# Side-chain swaps in a minibinder against mouse Twinfilin-2

The target was the ADF-H domain of mouse Twinfilin-2.

Target sequence: GLAFPLQPEAQRALQQLKQKTVNYIQLKLDLERETIELVHTEPTNVAQLPSRIPRDAARYHFFLYKHTHEGDALESVVFIYSMPGYKCSIKERMLYSSCKSRLLDSVEQDFQLEIAKKIEIGDGAELTAEFLYDEVH

Starting binder: SSFAGLSPEELEKKYFEQLDEAFDNFKKSHKDADPRFFRKIYDVLESKDGLSDEEKIEKALSLLKDDKSFDPNAVILYMQNIMQITKEYEAAQ

Predicted structure:
């Protein structure tokens, strides 16, 4: 199980992603409460994705990426871990790293979400349409 | 030092790469450990209580003494490694 438990709103958001009724989830760790909390589920397209990445805080993101491969329209869940370098403490960085794999295991096992790609970035500008296409294909 | 001659951006990138690598190596033997115990190590490392490096290691080991999921020797080596990487980074700034 998770050492930092998913809060109920985060659990509901993951169920909604499985049902494809939301297309984007942002999660954070609350280091004081030792929980994984929902930040928001604002509808997000590829052009907006860079703007969702904070410049001064780490976050986990799940994005339903709509793309085409060999003529077929596909929808793939992409996991993004964003960590803005020196603007986060060592403790924050290491706790996000240590919670990440357990979160992904829970998402796949408990919510039956298949994660097509796991991406790590420092700056939202990295998340271009070309980058996402190349990462998934 | 491997930090010598780097731009500020390259220096920071290398610093966090070395911290990440050290943590990845440490957690290979502790992959089932509760992240809250990793937190205890980082709380000690970040503390402002005037402790020497050796005193910080002793404090971390005391906080973890009843948790058999942590190898004390691995904790010592990890903390020594993190503190050394940080000193080298600070000296290169």
């Amino acid at each position: 199980g998770l050492a930092f438990p998913l809060q109920p709103e985060a659990q509901r958001a993951l169920q909604q992603l499985k049902q494809k009724t939301v297309n984007y989830i942002q999660l954070k760790l609350d280091l004081e409460r030792e929980t994984i909390e929902l930040v928001h589920t604002e509808p997000t397209n590829v052009a907006q994705l860079p703007s969702r990445i904070p410049r001064d805080a780490a976050r986990y993101h799940f994005f339903l990426y709509k793309h085409t491969h060999e003529g077929d329209a596909l929808e793939s869940v992409v996991f993004i871990y964003s960590m803005p370098g020196y603007k986060c403490s060592i403790k924050e960085r290491m706790l996000y790293s240590s919670c990440k794999s357990r979160l992904l295991d829970s998402v796949e096992q408990d919510f039956q979400l298949e994660i097509a790609k796991k991406i790590e970035i420092g700056d939202g500008a990295e998340l271009t349409a070309e980058f996402l296409y190349d990462e998934v294909h | 030092s491997s930090f010598a001659g780097l731009s500020p951006e390259e220096l920071e990138k290398k610093y966090f790469e070395q911290l990440d690598e050290a943590f990845d190596n440490f957690k290979k033997s502790h992959k089932d450990a509760d992240p809250r115990f990793f937190r205890k190590i980082y709380d000690v490392l970040e503390s402002k209580d005037g402790l020497s490096d050796e005193e910080k290691i002793e404090k971390a080991l005391s906080l973890l003494k009843d948790d058999k999921s942590f190898d004390p020797n691995a904790v010592i080596l990890y903390m020594q490694n993190i503190m050394q990487i940080t000193k080298e980074y600070e000296a290169a700034q």

All structures and binding effects here came from computation, and none was measured.

## Trial 1: K27D and R36M

It seemed that K27D with R36M left predicted affinity lower than the starting design's. On binder helix 2, Arg36 had rested against target Phe4 and formed a salt bridge with Glu34, while Lys27 on helix 1 only grazed target Ser97. The variant could not be placed reliably. Losing the bridge was a plausible cause, but neither swap was tested alone. The starting design remained the incumbent.

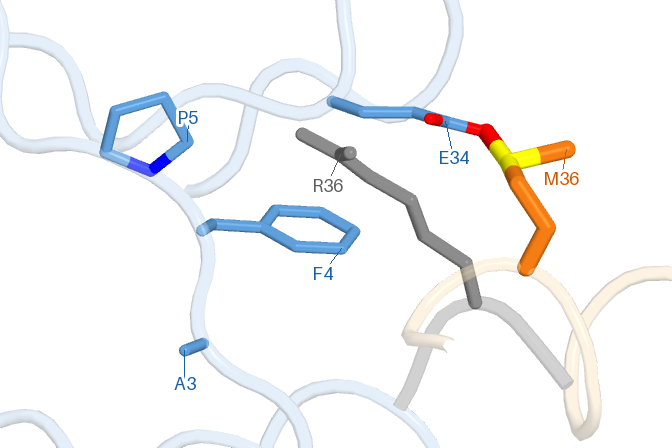
R36M near target Phe4 and Glu34, with the old side chain gray, the new one orange and target residues blue. Throughout, dashed lines are the polar contacts of just the one model drawn; the discussion ignores those that don't recur across predictions.

## Trial 2: D20L

The prediction for D20L against this target was unfavorable. Asp20, on binder helix 1, had been salt-bridged to target Arg93. Leucine is similar in size but uncharged, so the missing attraction probably mattered, though no dependable pose emerged to confirm it.

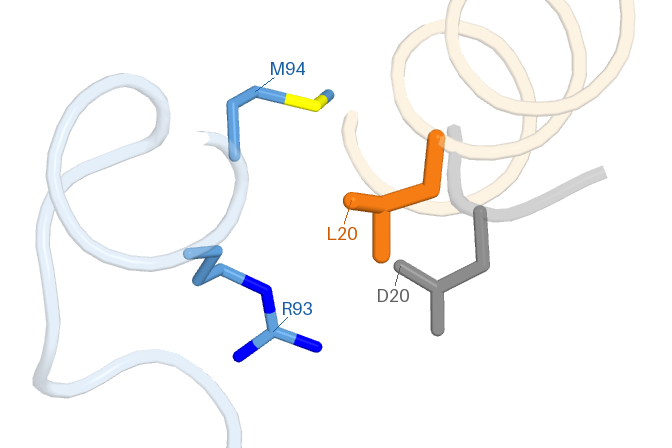
D20L beside target Arg93 and Met94.

## Trial 3: F16Y and R39K

When F16Y and R39K were applied, modelled binding went up, giving a new incumbent. On binder helix 1, Tyr16 kept phenylalanine's packing against target Gly85, Tyr86 and Arg93. On helix 2, Lys39 kept arginine's salt bridge to target Glu34 and its contact with Leu95. It gave up a hydrogen bond to the backbone of target Leu31, but no longer sat close to the positive target Lys91. Reduced repulsion may have helped, although the gain belonged to the pair.

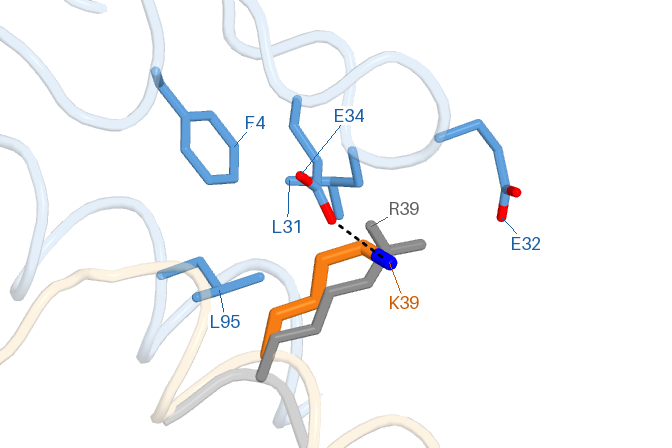
R39K with target Leu31, Glu34 and Leu95.

## Trial 4: P35Y

Incorporating P35Y sharply reduced predicted affinity. Pro35, on binder helix 2, had nestled among target Ala3, Phe4, Cys99 and Arg102. With tyrosine there, the binder found no convincing position, which suggested too little room for a large ring.

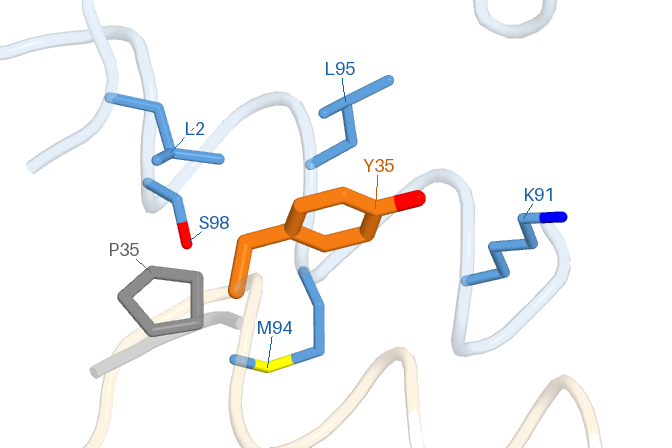
P35Y near target Met94, Leu95 and Ser98, with the old binder overlaid on the new pose.

## Trial 5: A33Q and D43Y

A33Q with D43Y appeared to leave computed affinity lower. In the binder's loop, Ala33 had made a backbone hydrogen bond to target Arg102, which Gln33 hardly reached. On helix 2, Tyr43 traded aspartate's salt bridge with target Lys91 for packing against that lysine and a hydrogen bond to target Glu32. Binder Glu46 also lost its bond to the Lys91 backbone. The new contacts apparently did not repay these losses.

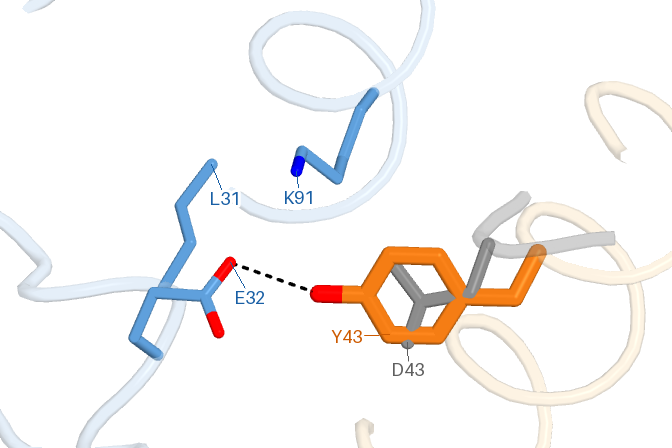
D43Y with target Leu31, Glu32 and Lys91.

## Trial 6: P35A

For P35A, the prediction was favorable, and the swap joined the incumbent. Of proline's packing partners, binder Ala35 kept only target Phe4, but it added a backbone hydrogen bond to target Ser98. Unlike proline, alanine has a backbone NH to donate, which may explain the gain. Binder Arg36 also regained its bridge to target Glu34, while binder Asp32 and Ala33 lost their bonds to target Arg102.

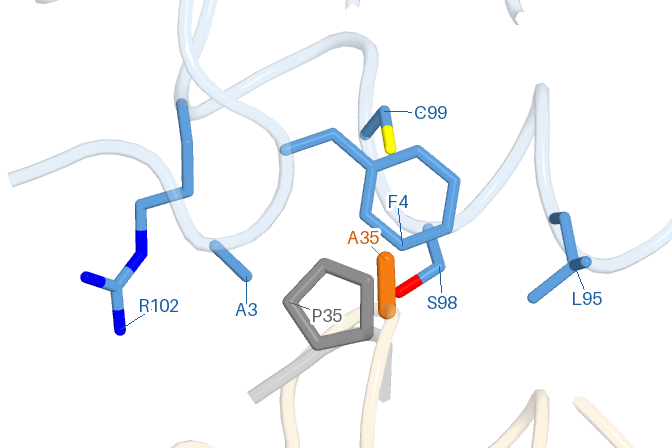
P35A among target Phe4, Ser98, Cys99 and Arg102.

## Trial 7: E12F and F23L

With E12F and F23L applied to helix 1, predicted binding fell steeply. Binder Phe12 touched target Gly85 as well as glutamate's old partner, Tyr86. Binder Leu23 met the same target residues as phenylalanine had: Met94, Ser97 and Ser98. Elsewhere, binder Ala35 lost its bond to Ser98. These changes hardly explained so large a drop; perhaps leucine covered the target helix less well than a flat ring.

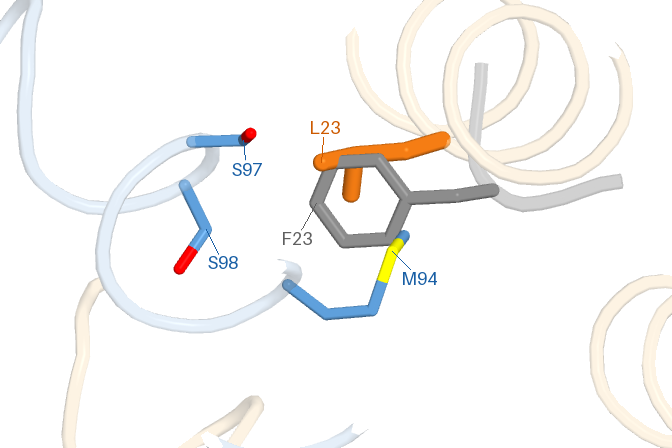
F23L against target Met94, Ser97 and Ser98.

## Trial 8: Y16E and D34Q

Incorporating Y16E and D34Q reduced modelled affinity. In the incumbent, binder Tyr16 lay against target Tyr86 and Arg93 and hydrogen-bonded to the backbones of Tyr86 and Cys88. Glu16 bonded to target Tyr81 instead. In the binder's loop, Asp34 had leaned on target Ala3, whereas Gln34 just brushed target Leu2. The whole binder shifted, separating its Asp20 from target Arg93, so the damage seemed to spread beyond the swapped positions.

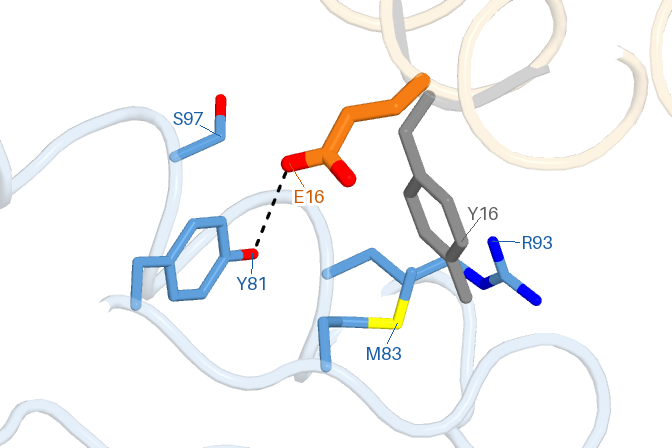
Y16E near target Tyr81, Met83 and Arg93, with the old binder overlaid on the new pose.

## Trial 9: P72K

It seemed that P72K left predicted affinity about where it was, and the incumbent stayed. Neither proline nor lysine at this helix 4 position made lasting contact with the target. Some interface contacts rearranged, with little apparent net effect.

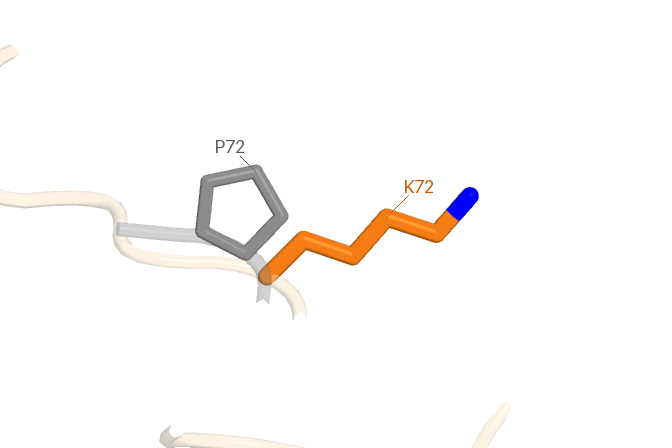
P72K, with no target residue near enough to draw.

## Trial 10: F23Y

The computed verdict on F23Y was strongly unfavorable. Binder Phe23 had spanned target Met94, Ser97 and Ser98, but Tyr23 reached only Ser98. Along the same helix, binder Leu19 lost contact with target Ile90. Tyrosine adds just a hydroxyl, so this patch probably lacked the room or a bonding partner for it.

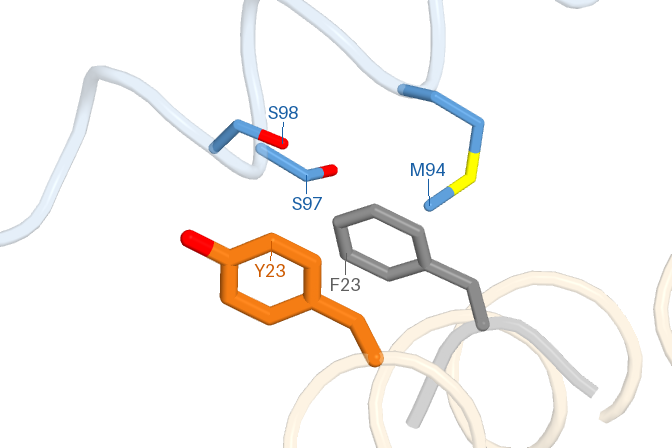
F23Y beside target Met94, Ser97 and Ser98.

## Trial 11: F23Y and D34W

When F23Y was applied together with D34W, expected binding dropped far below the incumbent's. No trustworthy pose showed what replaced binder Phe23's packing or the loop contact between binder Asp34 and target Ala3. F23Y had been very costly alone, so tryptophan offered no evident rescue, and its own effect remained unknown.

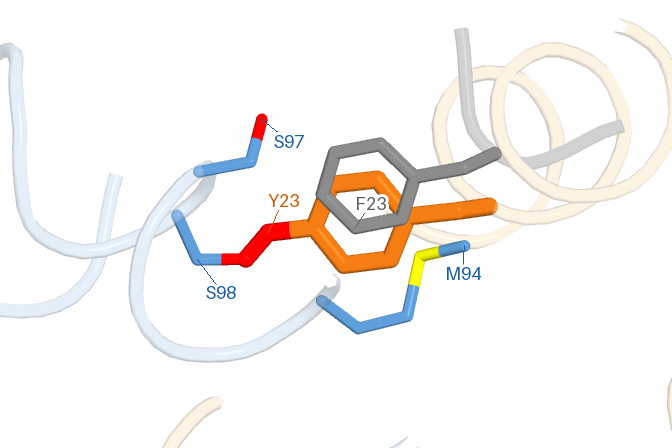
F23Y in the double swap, with target Met94, Ser97 and Ser98.

## Trial 12: A35T

Incorporating A35T did not appreciably alter predicted affinity, so alanine stayed. Binder Thr35 still touched target Phe4 and hydrogen-bonded to Ser98, and it also reached target Leu95. Set beside proline and tyrosine, this suggested a preference for a small residue able to bond to Ser98.

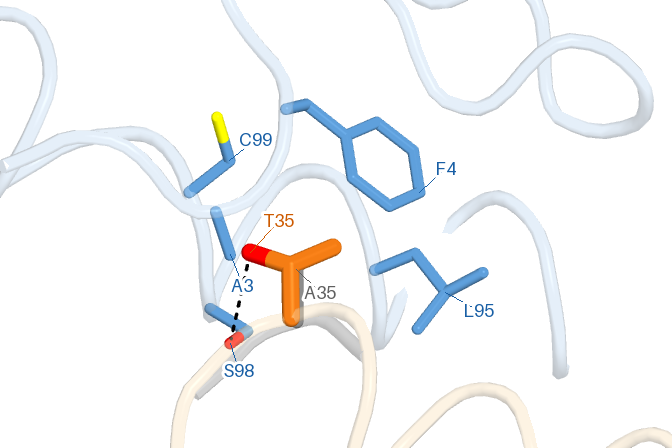
A35T among target Phe4, Leu95 and Ser98.

## Trial 13: E12L

E12L appeared to leave modelled affinity higher and was carried forward. On binder helix 1, Glu12 had rested on target Tyr86, whereas Leu12 lay against target Lys87. Binder Glu46 gained a bond to the backbone of target Ile90, although binder Tyr16 and Leu19 lost some packing. Glutamate had made no salt bridge here, so leucine may have spared the cost of partly burying a charge.

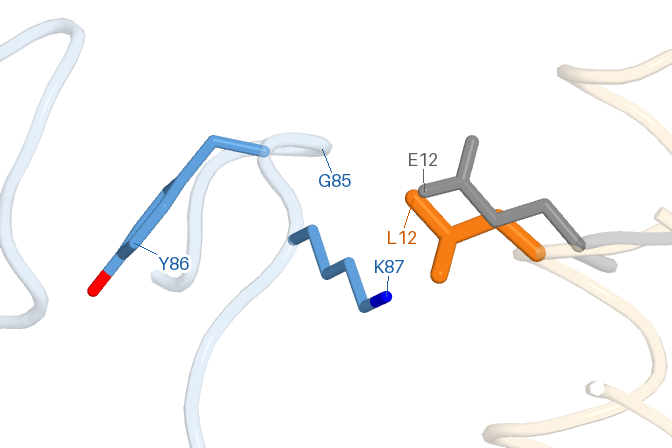
E12L beside target Gly85, Tyr86 and Lys87.

## Trial 14: Y16F and E46D

For Y16F with E46D, the prediction was heavily unfavorable. Binder Phe16 touched target Met83 and Arg93 but, lacking the hydroxyl, lost tyrosine's bonds to the target backbone at Tyr86 and Cys88. On helix 2, the shorter Asp46 still touched target Lys91 but lost glutamate's bonds to the Ile90 and Lys91 backbone. Binder Asp20 also lost its salt bridge. Both conservative swaps removed hydrogen bonds, and either could have driven the decline.

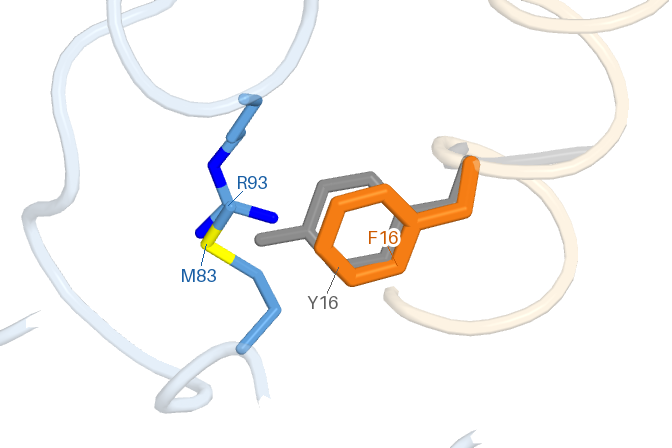
Y16F near target Met83 and Arg93, with the old binder overlaid on the new pose.

## Trial 15: K31P and R36K

Once K31P and R36K were applied, predicted binding went up, and both were kept. In the binder's loop, Pro31 preserved lysine's backbone bond to target Arg102 and may have stiffened the chain. Binder Lys36 kept arginine's packing against target Ala3, Phe4 and Glu34, exchanging a bond to the Ala3 backbone for a salt bridge with Glu34. Binder Tyr15 and Leu19 also settled onto target Ile90. Neither swap could be credited separately.

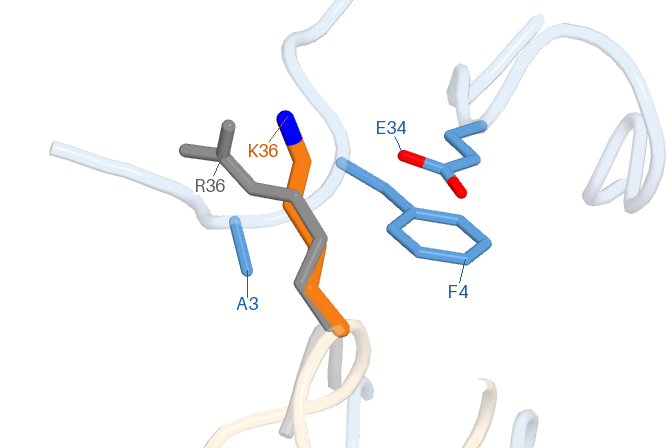
R36K with target Ala3, Phe4 and Glu34.

## The final design and what the target wanted

The best design came from trial 15 and carried E12L, F16Y, K31P, P35A, R36K and R39K. It was predicted to bind far better than the start, with a confidently modelled interface.

Final binder: SSFAGLSPEELLKKYYEQLDEAFDNFKKSHPDADAKFFKKIYDVLESKDGLSDEEKIEKALSLLKDDKSFDPNAVILYMQNIMQITKEYEAAQ

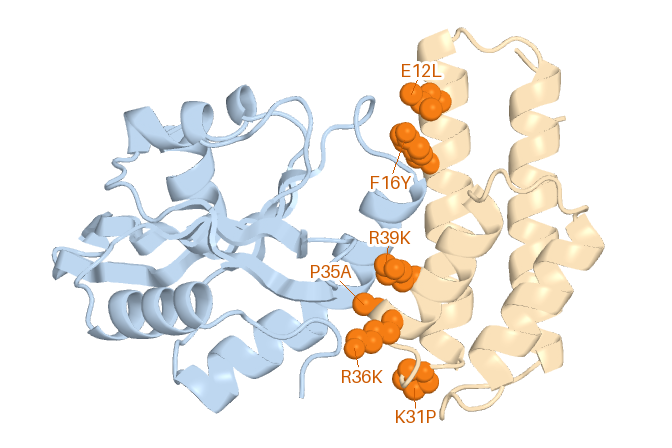
The final complex, with the target pale blue, the binder pale orange and side chains that differ from the start as orange spheres.

On binder helix 1, the predictions favored Leu12 against the target loop around Tyr86, Tyr16 bonding to that loop's backbone, and acidic Asp20 facing target Arg93. Binder Tyr15 and Leu19 gave target Ile90 hydrophobic cover, and Phe23 laid a plain aromatic ring across target Met94, Ser97 and Ser98.

On helix 2, they favored a small residue at 35 that could bond to target Ser98, and lysines at 36 and 39 beside target Glu34, though each lysine arrived in a paired swap. Binder Tyr42 covered target Ile90, Lys91 and Met94, while binder Asp43 and Glu46 engaged that lysine's charge and backbone, respectively.

The predictions most clearly disfavored tyrosine at binder position 23 or 35 and leucine at 20. Paired swaps also argued, less directly, against losing the ring at 23, the hydroxyl at 16, the charge at 36 or 43, or glutamate's reach at 46.